# Nanobody mutations at the interface with UPF0225 protein GX344_01695

The target was GX344_01695, a UPF0225 protein from Actinomycetes, and the binder was a 118-residue nanobody (VHH).

Target sequence: MSVLADPDVSSLDAHAHHLTVCRARPAYPQSGPERHRLHCLCKSGPVIAKCPCGNGAYASCCGPLHVVERPAETAEELMRSRYSAFVLGHEDYLTITWHPRTRPSTLELPDRTWTGLEIVDTVDGGQDDIEGIVEFIARYRGGEQRERSIFSRRAGRWVYVHAV

Starting nanobody sequence: EVQLVESGGGLVQPGGSLTLSCAASGSISDIDLMAWYRQAPGKKRELVAGILSGGTSFYMDSVKGRFTISRDNAKNSVYLQMNSLRAEDTAVYYCAADSWDSGDKLYWGQGTLVTVSS

Predicted complex (target, then binder):
């Protein structure tokens, strides 16, 4: 994906060339800085966006789960990935990881600015378990929400059942 | 008990297309997920695409844009349209169904071979 800003600017882009290209970009804003000056050989690492769940870079934490590269291996991993999906608005991911008995007929995401996740406790939910409980605190601007959520393994994948 | 019967596999050239079909019968009232998995020689069986009874579908990244899963709940059937096929899509493709009333039981078909070769 190439590119810098398009004049039509619908906005976000990426772009590369070769020879002497370097390419590092900073913050999540975008962009490309203008410049032009940045084109070098020098130091370029990929820009690593932090995962909303707090457990490292998105591309190596929740990202692979959101693109269905692999299923979550534990209930905690699933819970973290669902928190990140709430932050990022990945509604289909939330639907496919929800137990069919408790899945809402219409998913509506809360209108909140999520600011962090803390895992407080886990009971079972490991790679060889079929049930698990994760207790966590999800923080948002203006407050926080503590939940104990129940998960089960279904068809080789963890799904969310309900909170207690 | 759920039975799944796949069809539609075959030999096709790179860039070609195939449609796989899978019909479910038996105790099918509690099936939510229907899915296609594949297994190439020497590799683990992997999820290719799935579709829930409400129509929400999902795909492994390497097939997005090329494969389309669809479902006919009245016929209890799921389909996988495979376009722009590549050699690495060669595998035995298995239909799977998840019945939540039978515990976490995943039912499998016998598989249909897809070979992509010039």
């Amino acid at each position: 994906m190439s590119v810098l800003a398009d004049p039509d600017v619908s906005s976000l882009d990426a772009h590369a060339h070769h020879l002497t290209v370097c390419r590092a970009r900073p913050a999540y804003p975008q962009s490309g800085p203008e410049r032009h000056r940045l084109h070098c050989l020098c130091k370029s690492g990929p820009v690593i966006a932090k995962c909303p769940c707090g457990n490292g870079a998105y591309a190596s934490c929740c990202g692979p789960l959101h693109v269905v590269e692999r299923p979550a291996e534990t209930a905690e991993e699933l819970m973290r990935s669902r928190y990140s999906a709430f932050v990022l608005g990945h509604e289909d991911y939330l639907t496919i990881t929800w137990h069919p008995r408790t899945r809402p007929s219409t998913l509506e995401l809360p209108d909140r600015t999520w600011t962090g996740l803390e895992i407080v406790d886990t009971v079972d939910g490991g790679q060889d378990d079929i049930e698990g409980i994760v207790e966590f605190i999800a923080r948002y601007r203006g407050g926080e929400q503590r939940e104990r959520s129940i998960f089960s393994r279904r068809a080789g994948r963890w799904v969310y059942v309900h909170a207690v | 008990e759920v039975q799944l019967v796949e069809s539609g596999g075959g030999l096709v050239q790179p860039g070609g297309s195939l449609t796989l079909s899978c019909a479910a019968s038996g105790s099918i009232s509690d099936i939510d997920l229907m899915a296609w998995y594949r297994q190439a020689p020497g590799k683990k069986r992997e999820l290719v695409a799935g579709i829930l009874s409400g129509g929400t579908s999902f795909y492994m990244d390497s097939v997005k844009g090329r494969f389309t899963i669809s479902r006919d709940n009245a016929k209890n059937s799921v389909y996988l349209q495979m376009n722009s096929l590549r050699a690495e899509d060669t595998a035995v493709y298995y239909c799977a169904a998840d019945s939540w009333d039978s515990g976490d039981k995943l039912y499998w078909g016998q598989g249909t071979l897809v070979t992509v070769s010039s």

Residues are numbered sequentially along each chain, not by an antibody scheme. The site on the target included helical residues (Asp92, Thr95, Ile96), loop residues (Val68, His99, Pro100, Arg101, Arg103, Ala155) and the strand residues Arg154 and Arg157. All structures and outcomes described here were computed, and none was measured in a laboratory. Each design added mutations to the template, meaning the best design up to that point.

## CDR contacts with the target's arginines and helical face

Design 1 introduced Phe58Tyr/Asp104Asn into the starting nanobody. Phe58 in CDR2 had rested against target Val68 and Ile96, while Asp104 in CDR3 had formed a salt bridge with target Arg154. Predicted binding was greatly reduced, and the nanobody could not be placed with confidence. Losing the charge that paired with the arginine was a plausible cause, although the hydroxyl added beside two nonpolar residues may have contributed.

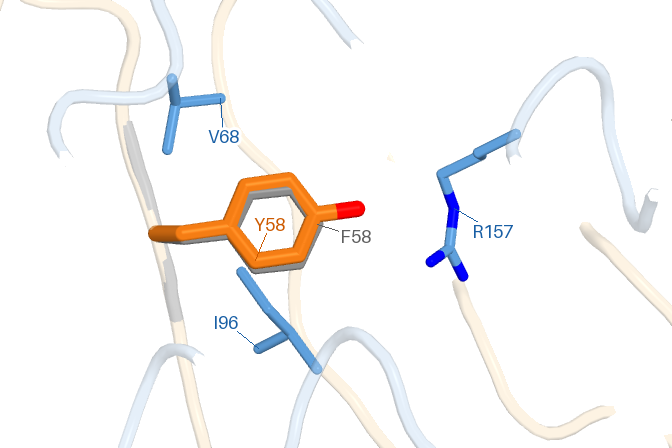
Phe58Tyr laid onto the template's pose, with the old side chain in gray, the new one in orange, and target Val68, Ile96 and Arg157 in blue. Here and below, any dashes link polar atoms that lie close in one sampled model; the discussion ignores those that don't recur across predictions.

Design 2, Leu33Phe/Asp104Asn, combined the same CDR3 mutation with a change in CDR1, where Leu33 had contacted target Arg157. This pair was also predicted to be very harmful, and no reliable pose emerged. Asparagine resembles aspartate in size but lacks its charge, so the shared mutation suggested that the acid mattered, without isolating it.

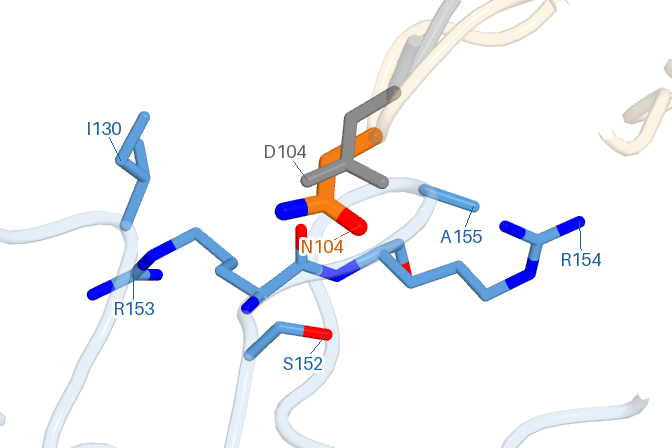
Asp104Asn laid onto the template's pose, near target Ser152, Arg153, Arg154 and Ala155.

In design 3, Asp98Glu/Ser99Tyr altered two neighbors in CDR3. Asp98 had made another salt bridge to target Arg154, which Ser99 only grazed. The mutations were expected to hurt binding, and the placement was uncertain. Because the charge was preserved, the longer acid or the bulky ring may have fitted poorly beside the arginine.

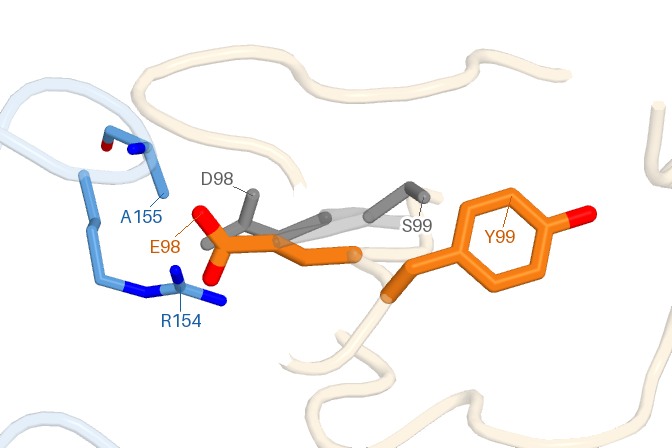
Asp98Glu/Ser99Tyr beside target Arg154 and Ala155.

Design 4 carried Thr56Tyr/Trp100Gln. Thr56 in CDR2 had touched target Asp92 and Thr95, and Trp100 in CDR3 had lain against target Pro100 and Arg154. Predicted binding was reduced, with no dependable structure from which to read new contacts. Glutamine lacks the broad aromatic face that suits proline and arginine, and tyrosine may have been too large against the helix.

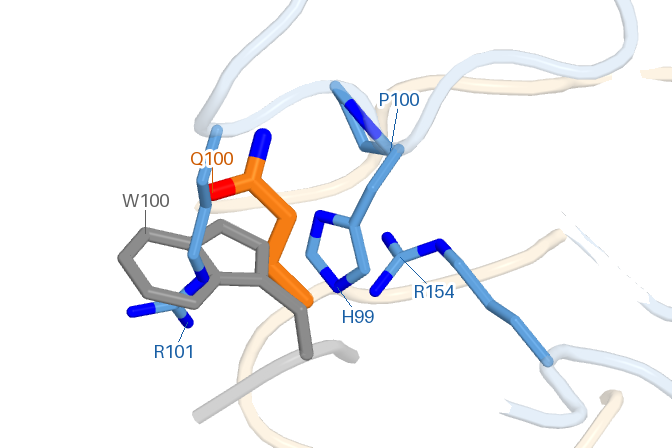
Trp100Gln with target His99, Pro100, Arg101 and Arg154.

Design 5, Asp104Trp/Leu106Trp, replaced an acid paired with target Arg154 and a CDR3 leucine that contacted target Ala155. Predicted binding fell sharply, and the complex had no well-defined arrangement. The result again fitted a need for an acid at binder position 104, though crowding by two large rings could also have explained it.

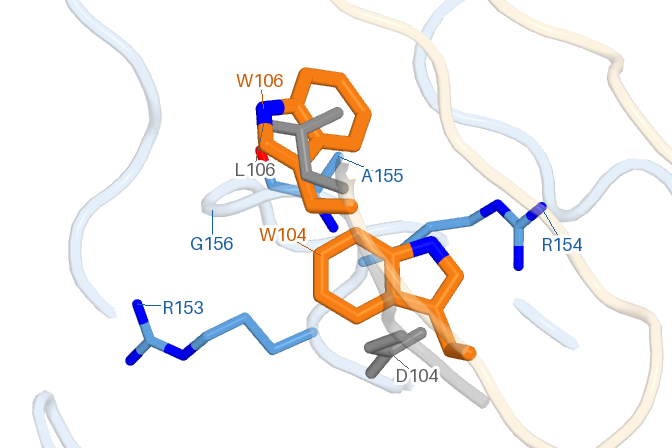
Asp104Trp/Leu106Trp laid onto the template's pose, beside target Arg153 through Gly156.

Design 6 introduced Asp32Lys/Leu52Tyr. Asp32 in CDR1 had touched target Pro100 and formed a salt bridge with target Arg103, and Leu52 in CDR2 had sat against target Thr95 and Ile96. The pair was expected to hurt severely and gave no trustworthy pose. Lysine would have faced an arginine of like charge, making repulsion a likely factor alongside the added bulk of tyrosine.

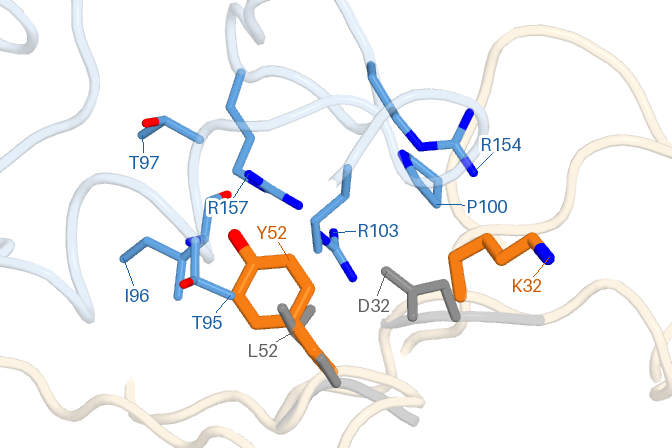
Asp32Lys/Leu52Tyr laid onto the template's pose, near target Thr95, Ile96, Pro100 and Arg103.

## The target's Pro100 loop and Val68–Ile96 patch

Design 7, still built on the starting nanobody, carried Ser99Gly/Trp100Tyr. Ser99 had made only marginal contact with target Arg154, whereas Trp100 had leaned on both that residue and target Pro100. Predicted binding was improved, and this design became the template.

Tyr100 now lay against target Arg101 and hydrogen-bonded to it, while Gly99 remained peripheral. Farther along CDR3, Gly103 gained a backbone-to-backbone hydrogen bond with target Ala155, and Asp104 touched target Arg153 and bonded to the backbone of target Gly156. A smaller ring next to a flexible glycine may have let the loop settle differently, but neither mutation could be credited alone.

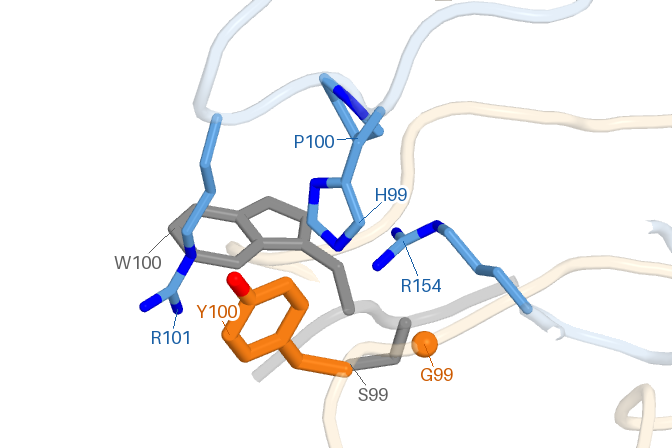
Ser99Gly/Trp100Tyr with target His99, Pro100, Arg101 and Arg154.

Design 8 added Phe58Glu/Gly99Thr, replacing the ring that covered target Val68 and Ile96 and the glycine that skimmed target Arg154. The combination was predicted to be helpful and was carried forward.

Glu58 kept both nonpolar contacts and added a salt bridge to target Arg157, and Thr99 made a backbone hydrogen bond to target Arg154. Binder Tyr100 lost its hydrogen bond to target Arg101 but reached target Pro100, while binder Asp101 paired with that arginine and Thr56 gained contact with target Ile96. Glutamate probably suited position 58 because its methylene groups could lie on the nonpolar patch while its carboxylate met the adjacent charge.

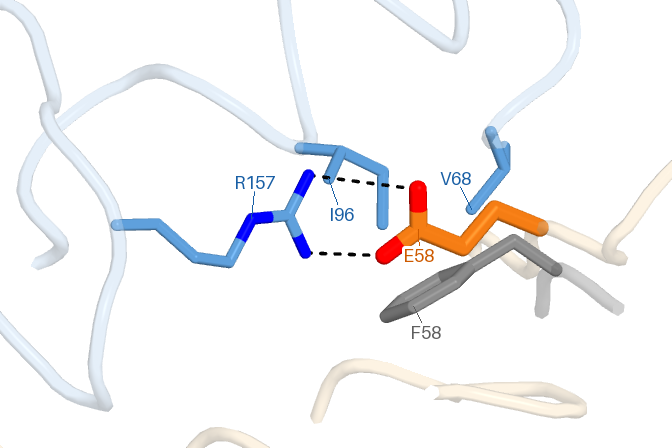
Phe58Glu with target Val68, Ile96 and Arg157.

## CDR1 and the base of CDR3

In design 9, Asp30Gly/Asp98Leu removed two acids. Asp30 in CDR1 had no steady contact with the target, while Asp98 still formed its salt bridge with target Arg154. A large reduction in predicted binding followed, and the nanobody was not reliably positioned. The combined loss of negative charge may have been costly at an arginine-rich site, or glycine may have loosened CDR1.

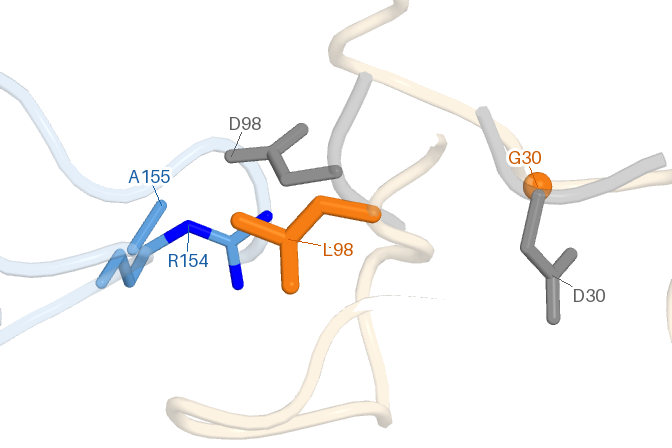
Asp30Gly/Asp98Leu with target Arg154 and Ala155.

Design 10, Leu33Glu/Leu106Glu, added two acids. In the template, Leu33 only brushed target Ala155, against which Leu106 was seated. These mutations were predicted to be strongly harmful and left the pose unresolved. Extra negative charge was evidently not enough, perhaps because the new carboxylates lay too close to acids already in the binder.

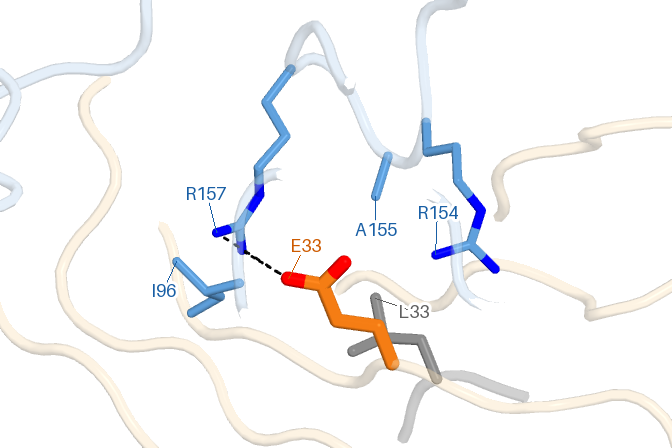
Leu33Glu with target Ile96, Arg154, Ala155 and Arg157.

Design 11 carried Asp32His/Asp98Tyr, replacing the aspartates that paired with target Arg103 and Arg154, respectively. Predicted binding was much reduced. The nanobody adopted a different pose, in which both new rings contacted target His162 and His32 hydrogen-bonded to it. Removing both salt bridges may have left too little to hold the original orientation.

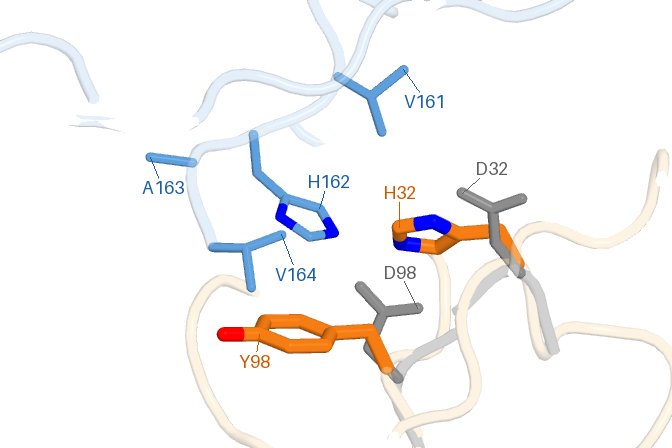
Asp32His/Asp98Tyr near target Val161 through Val164, with the template laid onto the new pose.

Design 12 combined Asp98Leu/Leu106Glu, changing the acid paired with target Arg154 and the leucine seated on target Ala155. Together the mutations were expected to help, and the design became the new template.

The pose shifted, with Leu98 lying against target Arg154 and Glu106 both touching target Ala155 and hydrogen-bonding to its backbone. Framework Tyr37 also bonded to that backbone, Leu33 regained target Arg157, and Asp104 bonded to target His99. In exchange, Thr56 left target Ile96, and Tyr100 gave up its packing with target Arg101 and a backbone hydrogen bond to target Arg154.

Each mutation had appeared earlier in a design predicted to bind far less well. Together they moved an acid along CDR3 without changing the net charge, which may have made them interdependent. Alternatively, their earlier CDR1 partners may have caused those losses.

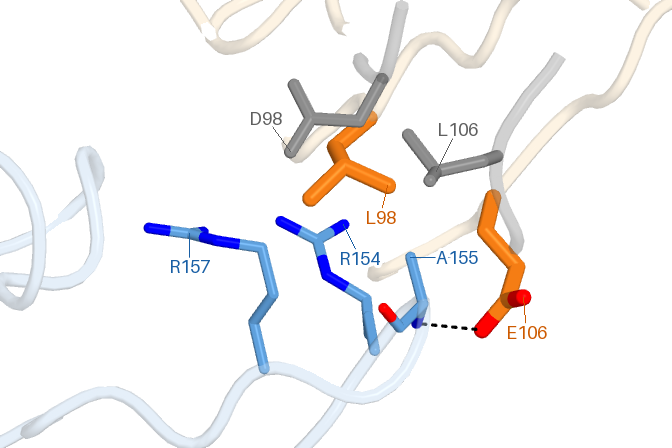
Asp98Leu/Leu106Glu with target Arg154, Ala155 and Arg157.

## CDR2 and the neighboring loops

Design 13 introduced Glu58Tyr/Lys105Arg. Glu58 had contacted target Val68, Ile96 and Arg157, and Lys105 in CDR3 had made a backbone hydrogen bond to target Arg154. Predicted binding dropped steeply. Tyr58 lay instead against target Ile133, Arg148 and Val164, Arg105 had no stable partner, and binder Leu33, Leu52 and Thr56 lost contacts. Since lysine to arginine conserves charge, loss of the Glu58 salt bridge seemed the likelier cause.

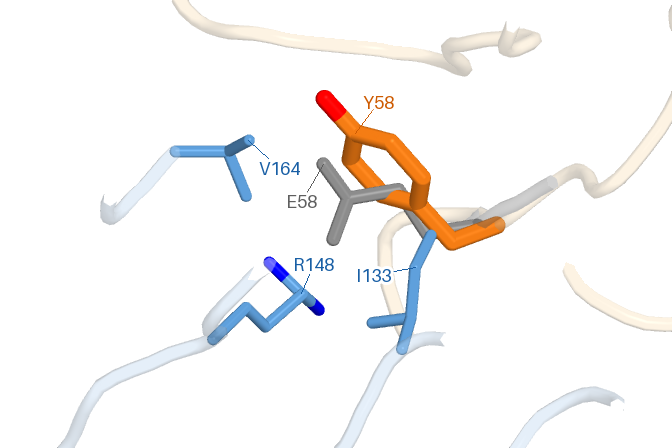
Glu58Tyr near target Ile133, Arg148 and Val164, with the template laid onto the new pose.

Design 14, Leu98Asp/Tyr100Trp, restored two starting residues. Leu98 had rested on target Arg154, while Tyr100 had touched target Pro100 and made a backbone hydrogen bond to target Arg101. The reversal was predicted to be very harmful, and no convincing pose was found. Asp98 may have repelled the binder's newly acquired Glu106, or tryptophan may no longer have fitted the shifted loop.

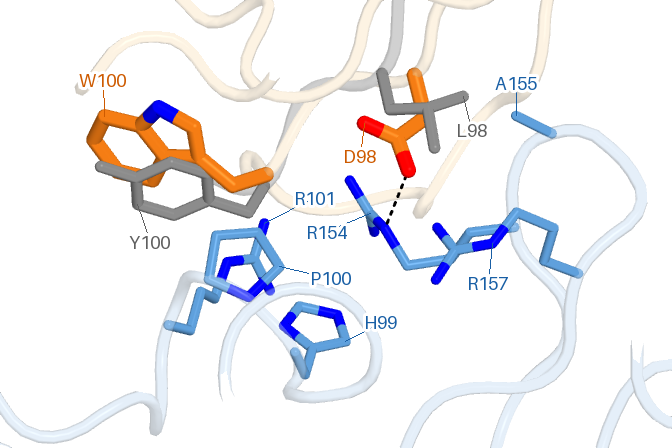
Leu98Asp/Tyr100Trp with target Pro100, Arg101, Arg154 and nearby residues.

Design 15 placed Leu52Trp/Glu58Ile in CDR2. Leu52 had contacted target Thr95, Ile96 and Arg103, and Glu58 had spanned the nonpolar patch and target Arg157. The pair was expected to hurt greatly. Trp52 retained only target Ile96, while Ile58 kept the patch but could form no salt bridge. Leu98 gained target Ala155, but binder Leu33, Thr56 and Asp104 all lost contacts. Greater hydrophobicity apparently did not make up for the lost charge pair or the fit of leucine.

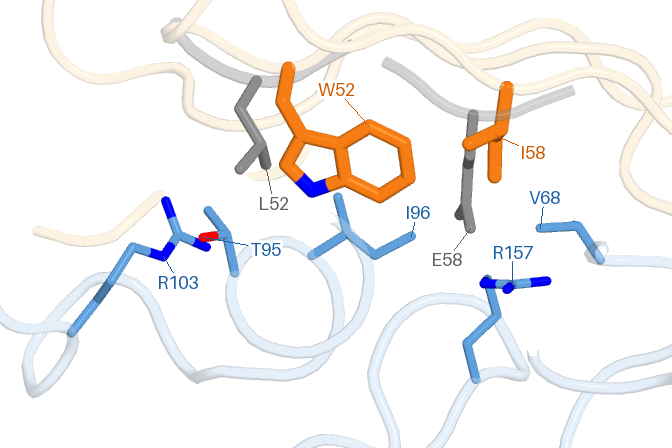
Leu52Trp/Glu58Ile with target Val68, Thr95, Ile96, Arg103 and Arg157.

In design 16, Tyr59Met/Tyr100His changed a CDR2 tyrosine that grazed target Val67 and Val68 and the CDR3 tyrosine at target Pro100 and Arg101. Predicted binding was greatly reduced. The pose shifted and neither new residue held a steady contact, while Leu52 lost target Thr95 and Asp104 lost target His99. Histidine may have been too small and polar to cover the proline, although a structural role for Tyr59 could not be excluded.

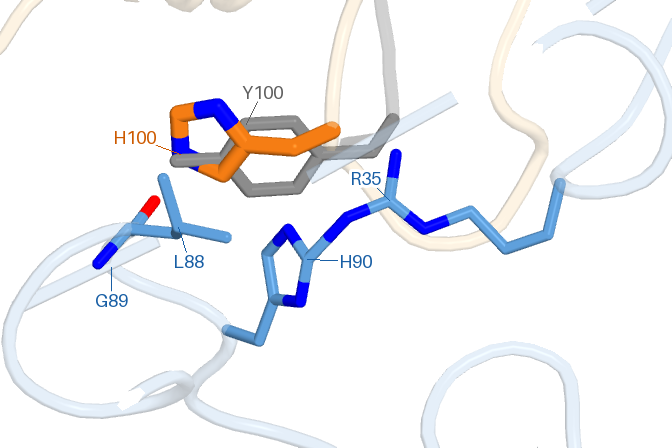
Tyr100His with target Arg35, Leu88, Gly89 and His90, the template being laid onto the new pose.

Design 17 carried Ser57Ile/Lys105Glu. Ser57 in CDR2 had scarcely reached target Ile96, and Lys105 had made its backbone hydrogen bond to target Arg154. Predicted binding was essentially unchanged, and the template was retained. Both new residues behaved like the old ones, while Tyr100 and Asp101 gained contacts with target Arg101 and Leu52 lost target Arg103. The charge reversal was probably harmless because binder position 105 engaged the target through its main chain.

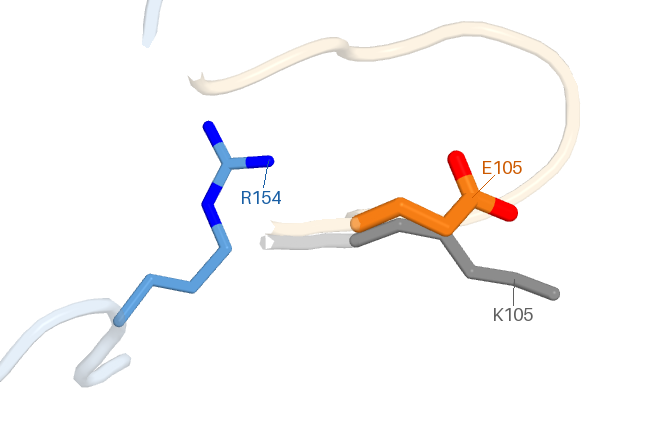
Lys105Glu beside target Arg154.

Design 18 introduced Asp32Gly/Leu98Thr. Asp32 had touched target Pro100 and paired with target Arg103, and Leu98 had lain along target Arg154. The mutations were predicted to be highly detrimental, leaving no credible placement. Glycine could not supply the salt bridge and threonine offered less nonpolar surface than leucine, so either could have been responsible.

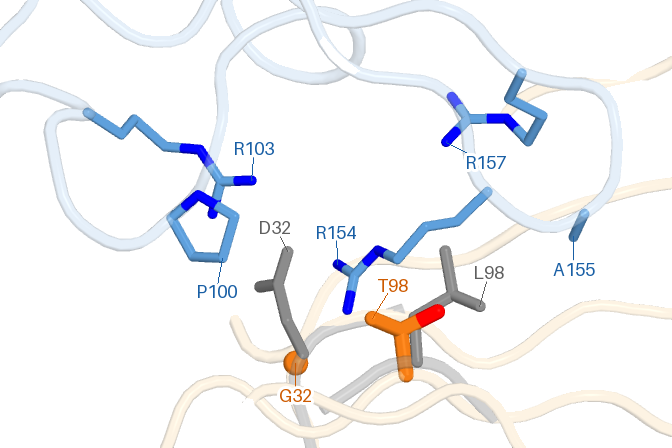
Asp32Gly/Leu98Thr laid onto the template's pose, near target Pro100, Arg103 and Arg154.

## The interface as a whole

Design 12 was the best overall, with predicted binding greatly improved over the start and a confidently modelled interface. It differed from the starting nanobody by Phe58Glu/Asp98Leu/Ser99Thr/Trp100Tyr/Leu106Glu.

Final nanobody sequence: EVQLVESGGGLVQPGGSLTLSCAASGSISDIDLMAWYRQAPGKKRELVAGILSGGTSEYMDSVKGRFTISRDNAKNSVYLQMNSLRAEDTAVYYCAALTYDSGDKEYWGQGTLVTVSS

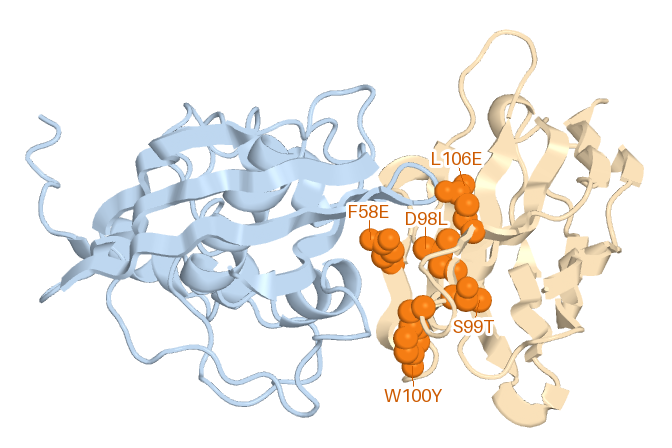
The whole final complex, with the target in pale blue, the binder in pale orange and the side chains that differ from the start as orange spheres.

Because mutations were always made in pairs, preferences at single positions remained inferences. The predictions favored acids placed to meet particular target arginines: binder Asp32 for Arg103, Glu58 for Arg157, and Asp104, which ended up paired with Arg101. Between these charges they favored modest side chains, with Leu52 and Thr56 on the target helix, Leu33 against target Arg157 and Leu98 against target Arg154, together with a tyrosine at binder position 100 over target Pro100. Glu106, in company with Leu98, joined framework Tyr37 and Trp108 around target Ala155. Backbone hydrogen bonds from binder positions 99 and 105 to target Arg154, and from framework Asp61 to target Val68, completed the interface.

The predictions disfavored designs that removed the acids at binder positions 32, 58 or 104, put large aromatic rings at 33, 52, 56 or 106, or added or removed two acids at once. They tolerated change at positions 57 and 105, where the side chains contributed little contact.